# Shaping a minibinder for a DUF3795 domain-containing protein

A loop tryptophan is the landmark of this site on the target, a DUF3795 domain-containing protein. The fourth helix of a 65-residue minibinder lies across it and the neighboring hydrophobic and acidic side chains.

Target: MARSRPNPGRQSLIRNSSSSPKTFSQRRFMEEEIISVCGLLCSSCDIMEATTKKEVAQRIVDWFRKEQDQEVNIEDIKCDGCRGDRTMHWSPDCWILKCCVDDRGLDYCNECADFPCQKLIDWSKESKGYAHALERLKELKRNPS

Starting binder: SDLNADIFKAALLAFAPDEPDPDGVRRRFAAMSRKQRAEAIREHVRKYGPRFLLAMYAAYRNLNQ

Computed backbone of the complex, before any changes:
């Protein structure tokens, strides 16, 4: 069930069998929405955006120089998402990615019979971003389309 | 309180999820000077590769939400 689309084209990663287009406005939002296996919103992630927009990548390079005293190779600032080219993923050894995609053959953790598993709940407590990600997957399970 | 220490801890956990004392890692990083923090980051980049930096930025985004 692997995704083989590495480019950031007009792919929507939130599709189920009942997801016909609703309206022009809703269709355009759904077409640009990309969600990670754990529920992070990749379509609003500047790391993914930086993959195709050098000005975004340069802002991230500048952040490292200014805030972390690090010189960063701009060609390293890219991410193809959890179901894309793993060599272009910001965290290729992510246990969630390996469990969801590699071990269970799923697109998202909310497709798992054990969702939300205790490890995922514990992970969601590490930051507001991860908590929002888990809530996004719960909401999508409640309202699949 | 120390966002950069939180960022560093989160990035380390992405590469070393079995770290036995992640709060200790955070505390030690928080006690470092700016130059010491930059060297610690470079050391982890040497160990884990440039994706350690991406994990730091991802942590920054997620903690900043």
């Amino acid at each position: 069930m692997a995704r083989s689309r590495p480019n950031p084209g007009r792919q929507s990663l939130i599709r189920n069998s009942s997801s016909s287009p609703k309206t022009f406005s809703q269709r355009r939002f759904m077409e640009e929405e990309i969600i990670s296996v754990c529920g992070l919103l990749c379509s609003s992630c500047d790391i993914m955006e930086a993959t195709t927009k050098k000005e975004v990548a340069q802002r991230i390079v500048d952040w490292f120089r200014k805030e972390q005293d690090q010189e960063v190779n701009i060609e390293d600032i890219k991410c193809d998402g959890c179901r894309g080219d793993r060599t272009m993923h910001w965290s290729p050894d992510c246990w969630i990615l390996k469990c969801c995609v590699d071990d269970r053959g799923l697109d998202y953790c909310n497709e798992c019979a054990d969702f939300p598993c205790q490890k995922l709940i514990d992970w969601s407590k590490e930051s507001k971003g991860y908590a929002h990600a888990l809530e996004r997957l719960k909401e999508l399970k409640r309202n699949p389309s | 309180s120390d966002l950069n220490a939180d960022i560093f801890k989160a990035a380390l956990l992405a590469f070393a999820p079995d770290e036995p004392d992640p709060d200790g890692v955070r505390r030690r990083f928080a006690a470092m000077s700016r130059k010491q923090r930059a060297e610690a980051i470079r050391e982890h980049v040497r160990k884990y590769g440039p994706r350690f930096l991406l994990a730091m930025y991802a942590a920054y985004r997620n903690l900043n939400q």

Every complex here is modeled, and every binding outcome is predicted rather than measured. Each variant is built on the running best and compared with it.

## The Trp63 helix and the Trp90 loop

Binder Asn4 hydrogen-bonds to target Gln68, and binder Tyr60 rests against target Trp63. What happens with p.Asn4Ser and p.Tyr60Trp?

Prediction: Binding is reduced. The new tryptophan still meets Trp63, but the shorter serine hardly reaches Gln68. Binder Arg34, Arg61 and Asn62 also lose polar contacts, which may contribute; neither swap can be blamed alone.

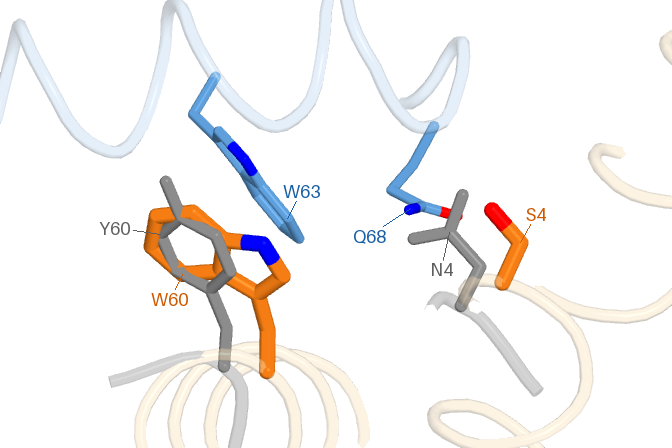
Swaps p.Asn4Ser and p.Tyr60Trp, with old side chains gray, new ones orange, and target Trp63 and Gln68 blue. Throughout, dashed lines are the polar contacts of just the one model drawn; only those that persist from model to model count as bonds in the text.

Binder Leu53 lies against target Phe64, Gln70 and Val72. What does p.Leu53Arg do?

Prediction: Binding is essentially unchanged. Arginine hydrogen-bonds to Gln70, and its aliphatic stem probably stands in for leucine against Phe64 and Val72.

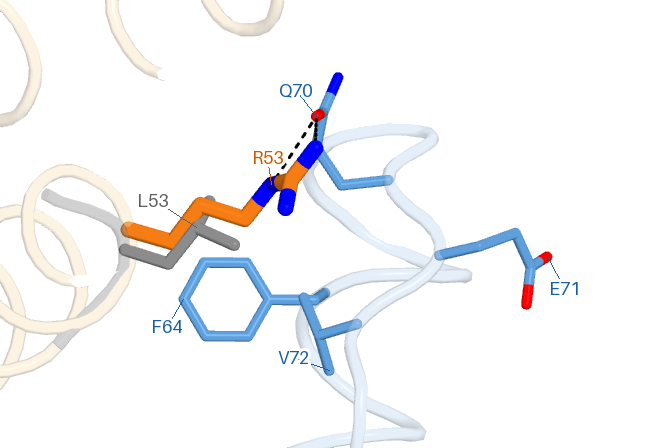
Swap p.Leu53Arg beside target Phe64, Gln70 and Val72.

Binder Leu13 grazes target Glu126, while binder Pro50 touches target Asp76. How do p.Leu13Ala and p.Pro50Lys fare?

Prediction: The pair reduces binding. Lys50 forms a salt bridge with Asp76 and Ala13 still grazes Glu126, so the contacts do not explain the loss.

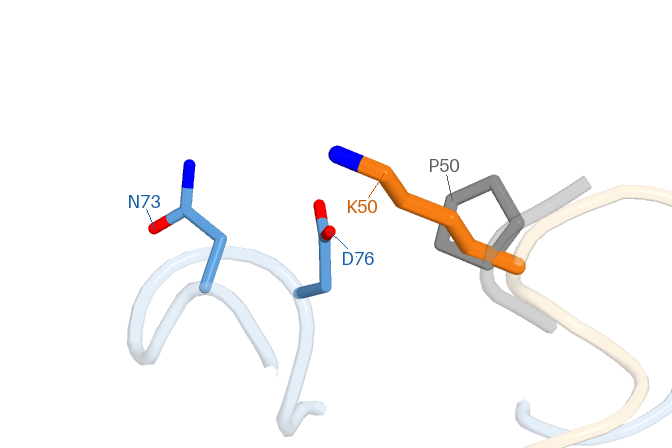
Swap p.Pro50Lys near target Asn73 and Asp76.

Next to that Pro50–Asp76 contact, binder Arg51 touches target Pro92 and hydrogen-bonds to the target backbone at Thr87. What about p.Pro50Ser with p.Arg51Lys?

Prediction: Binding is improved, and both swaps enter the running best. Ser50 stays against Asp76. Lys51 keeps arginine's partners and adds a backbone hydrogen bond to target His89, suggesting that its compact charged tip suits this loop.

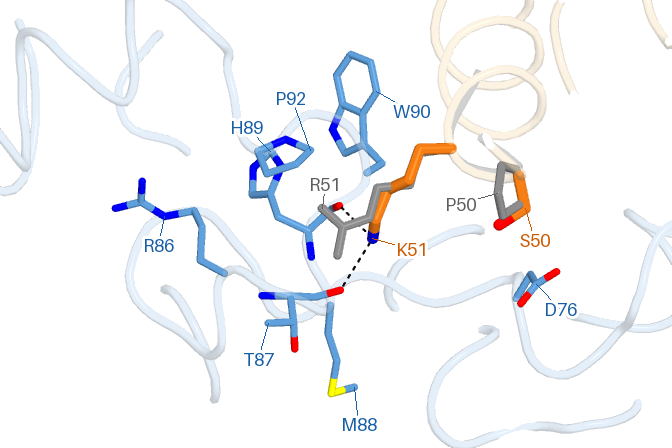
Swaps p.Pro50Ser and p.Arg51Lys with target Asp76, Thr87, His89 and Pro92.

Binder Tyr60 presents its ring to target Trp63. What follows from p.Tyr60Leu?

Prediction: Binding stays about the same. Leucine also contacts Trp63, so an aromatic ring seems unnecessary here.

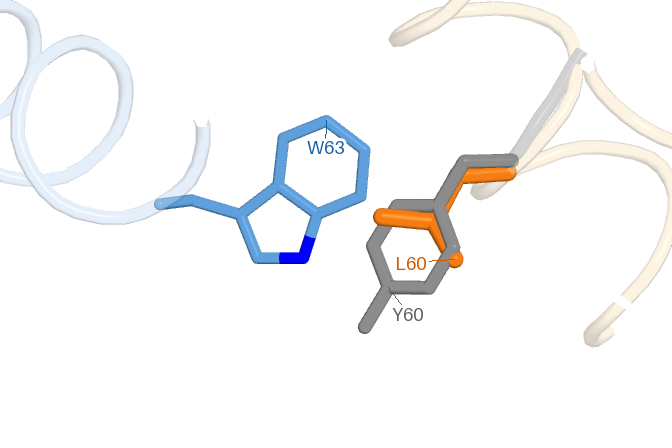
Swap p.Tyr60Leu beside target Trp63.

## The binder's first and fourth helices

Binder Lys9, in the first helix, has no lasting target contact. Does p.Lys9Arg matter?

Prediction: Binding is improved, and Arg9 joins the running best. It forms a salt bridge with target Glu126, plausibly through arginine's longer reach and broader charged group. Binder Ile7 also gains contact with target Trp63.

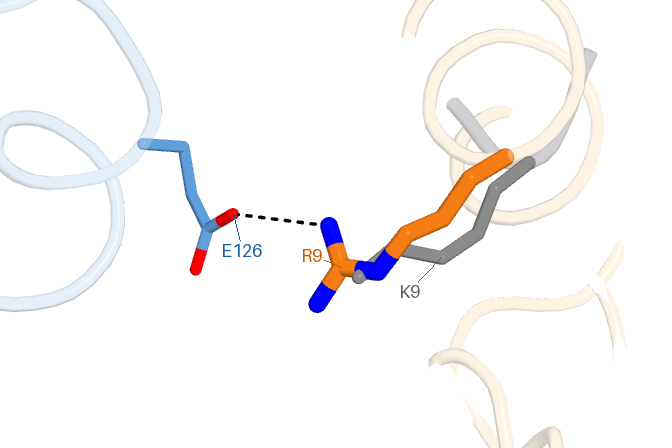
Swap p.Lys9Arg with target Glu126.

Back in the fourth helix, binder Leu53 meets target Phe64, Gln70 and Val72. How does p.Leu53Tyr compare?

Prediction: There is no clear change in binding, so leucine stays. Tyrosine keeps those partners and hydrogen-bonds to Gln70, perhaps only replacing a bond to water.

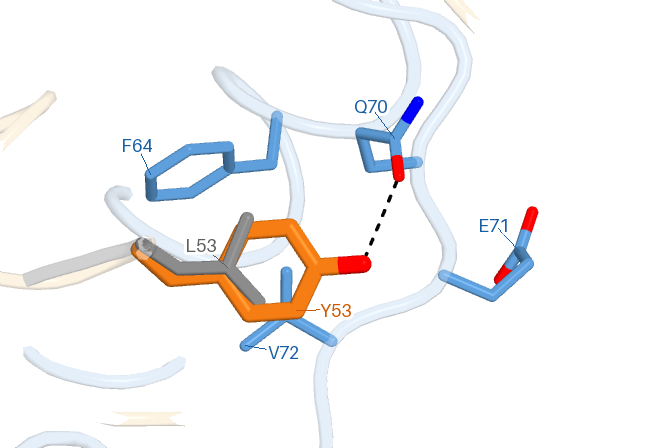
Swap p.Leu53Tyr among target Phe64, Gln70 and Val72.

Binder Lys51 bonds to the target backbone at Thr87 and His89 and touches target Pro92. What does reverting it with p.Lys51Arg do?

Prediction: The reversion reduces binding. Arginine retains Thr87 and Pro92 but loses His89. This isolates a preference for lysine, probably owing to that hydrogen bond.

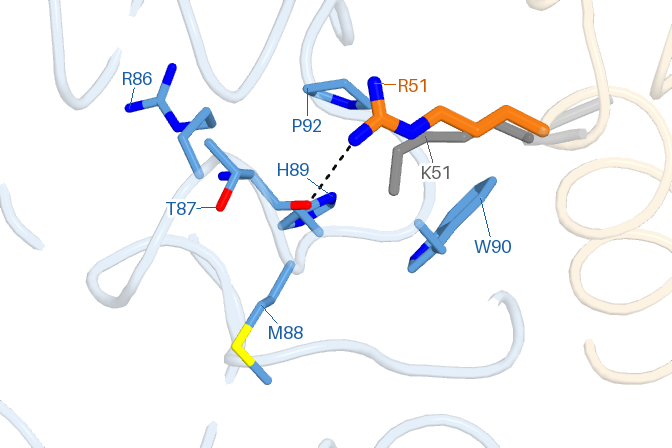
Swap p.Lys51Arg beside target Thr87, His89 and Pro92.

Binder Ala10 has no consistent partner, while Leu53 still meets target Phe64, Gln70 and Val72. What if p.Ala10Leu accompanies p.Leu53Tyr?

Prediction: Together they improve binding, and both are carried forward. Leu10 reaches target Trp123 and Glu126, Tyr53 bonds to Gln70, and binder Pro17 meets target Trp95. Since tyrosine alone makes little difference, leucine's added nonpolar surface probably drives the gain.

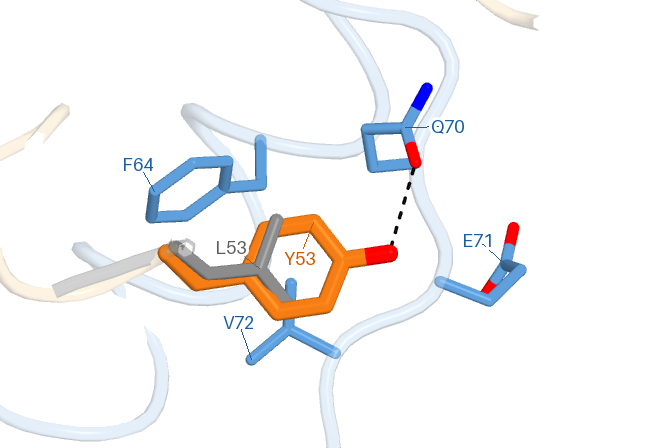
Swap p.Leu53Tyr with target Phe64, Gln70, Glu71 and Val72.

## Around target Trp90

Binder Ala58 touches target Trp90, and the binder's terminal Gln65 lies along target Lys128 and Gly129. What comes of p.Ala58Leu with p.Gln65Glu?

Prediction: Binding is about level. Leu58 adds contact with target Ile47, and Glu65 hydrogen-bonds to target His132. Binder Arg61 loses its hold on target Ser44 and Cys45, possibly offsetting these gains.

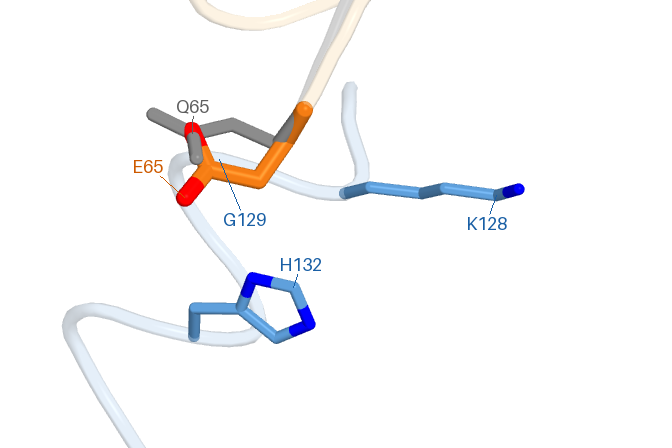
Swap p.Gln65Glu near target Lys128, Gly129 and His132.

Binder Asn4 bonds to target Gln68, and binder Leu54 nestles against target Ile77 and Trp90. How do p.Asn4Ile and p.Leu54Phe fare?

Prediction: Binding is greatly reduced. Ile4 touches Gln68 without a hydrogen bond, Phe54 additionally reaches target Asp76, and binder Arg34 loses its salt bridge to target Asp69. Lost polar bonds or crowding by the ring could be responsible, but neither swap is tested alone.

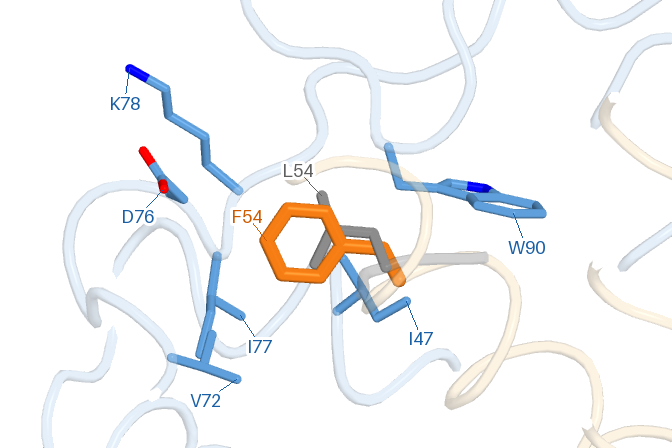
Swap p.Leu54Phe among target Asp76, Ile77 and Trp90.

Binder Leu10 contacts target Trp123 and Glu126, while binder Ala55 touches target Trp90. What do p.Leu10Gln and p.Ala55Gln change?

Prediction: Binding is effectively unchanged. Gln10 bonds to the Glu126 backbone, and Gln55 keeps Trp90 while bonding to target Ser91. These bonds may compensate for contacts lost with target Trp123, Trp95 and Thr87.

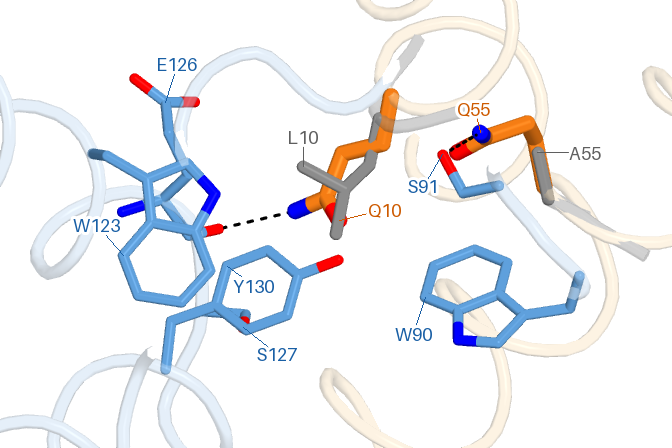
Swaps p.Leu10Gln and p.Ala55Gln with target Trp90, Ser91, Trp123 and Glu126.

## Target Asp46 and the binder's third helix

Binder Arg42 bonds to the target backbone at Asp69; binder Arg61 contacts target Ser44 and Cys45 and forms a salt bridge with target Asp46. What results from p.Arg42Thr and p.Arg61Val?

Prediction: Binding holds roughly steady. Thr42 hydrogen-bonds to target Gln70, while Val61 has no lasting partner. The salt bridge may contribute little, or the threonine may mask its loss.

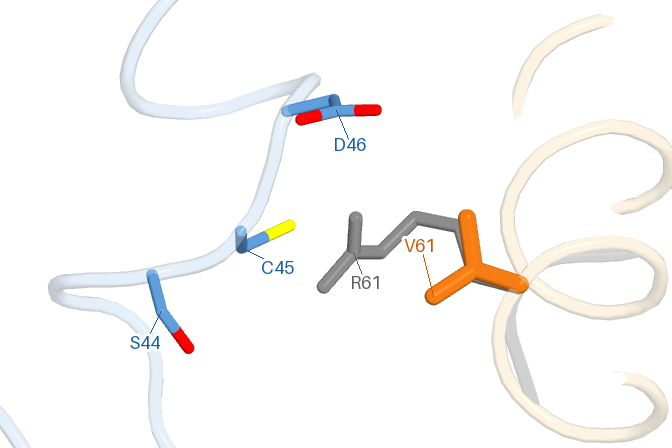
Swap p.Arg61Val beside target Ser44, Cys45 and Asp46.

Binder Tyr57 hydrogen-bonds to target Asp46 amid target Ile47, Ile60, Trp63 and Phe64; binder Leu63 touches target Ser127. What about p.Tyr57Trp with p.Leu63Ser?

Prediction: This variant reduces binding. Trp57 keeps tyrosine's partners, but Ser63 scarcely reaches Ser127, and binder Arg61 loses target Ser44 and Cys45. Either the bulkier ring or the missing leucine could account for the loss.

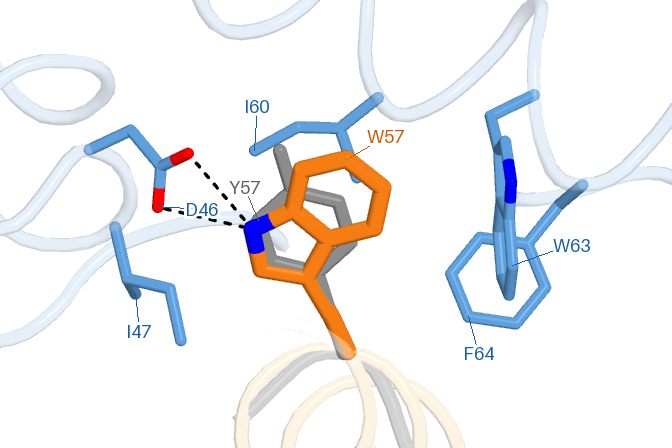
Swap p.Tyr57Trp among target Asp46, Ile47, Ile60, Trp63 and Phe64.

Binder Gln36, in the third helix, makes no sustained target contact. What is the effect of p.Gln36Glu?

Prediction: Binding is much the same. Glutamate finds no partner either, so its charge is probably too distant to matter.

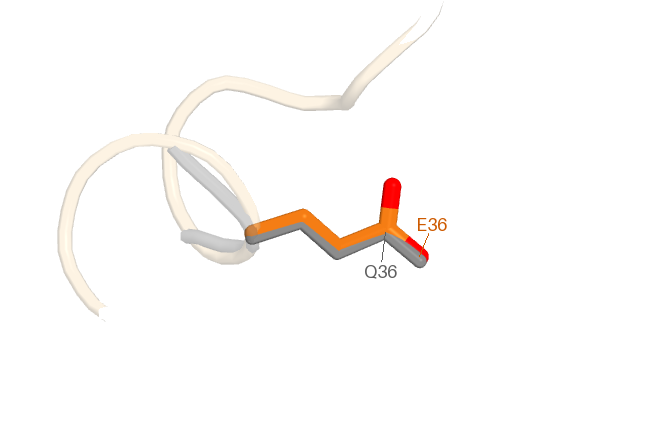
Swap p.Gln36Glu, with no target residue near enough to draw.

Binder Tyr57 bonds to target Asp46 and contacts target Ile47, Ile60, Trp63 and Phe64. How does p.Tyr57Val compare?

Prediction: Binding is essentially unchanged. Valine gives up Asp46 and Trp63 but keeps Ile47, Ile60 and Phe64. That nonpolar contact may suffice, perhaps helped by binder Leu54 now reaching Ile47.

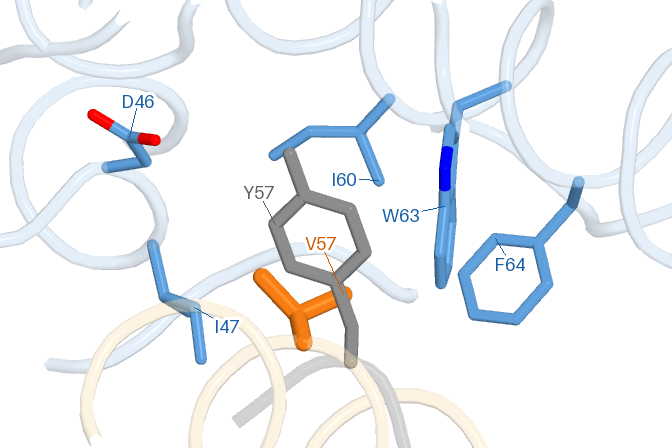
Swap p.Tyr57Val among target Asp46, Ile47, Ile60, Trp63 and Phe64.

## The whole interface

The best design overall carries p.Lys9Arg, p.Ala10Leu, p.Pro50Ser, p.Arg51Lys and p.Leu53Tyr. Its predicted binding is greatly improved over the start, and its interface is modeled with confidence.

Final binder: SDLNADIFRLALLAFAPDEPDPDGVRRRFAAMSRKQRAEAIREHVRKYGSKFYLAMYAAYRNLNQ

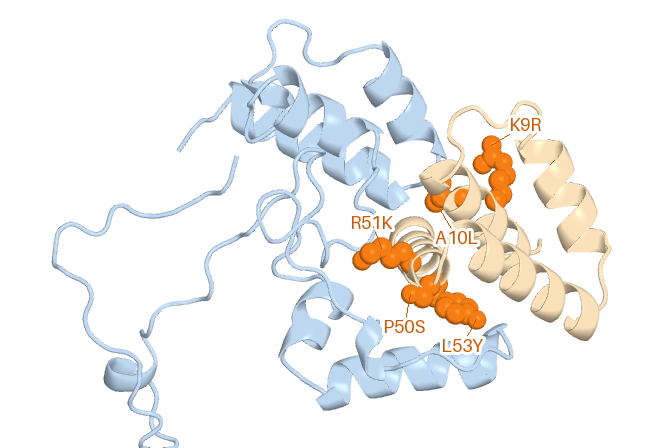
The final complex, with the target pale blue, the binder pale orange, and side chains that differ from the start as orange spheres.

The predictions favor a binder whose fourth helix carries the interface, supported by its first. In the fourth, they favor Lys51 for the target backbone at Thr87 and His89, accompanied by Ser50 beside target Asp76. Nonpolar binder residues 54, 55 and 58 cover target Trp90, while tyrosine or valine at 57 meets target Ile47, Ile60 and Phe64. In the first helix, they favor Arg9 opposite target Glu126 and Leu10 against target Trp123. Binder position 53 accepts leucine, arginine or tyrosine, and position 60 accepts tyrosine or leucine.

The predictions disfavor arginine at binder position 51. They also disfavor p.Asn4Ser with p.Tyr60Trp, p.Leu13Ala with p.Pro50Lys, p.Tyr57Trp with p.Leu63Ser, and especially p.Asn4Ile with p.Leu54Phe. Because these swaps come in pairs, the cautious choice is to avoid both members and keep binder Asn4, Leu13, Leu54 and Leu63.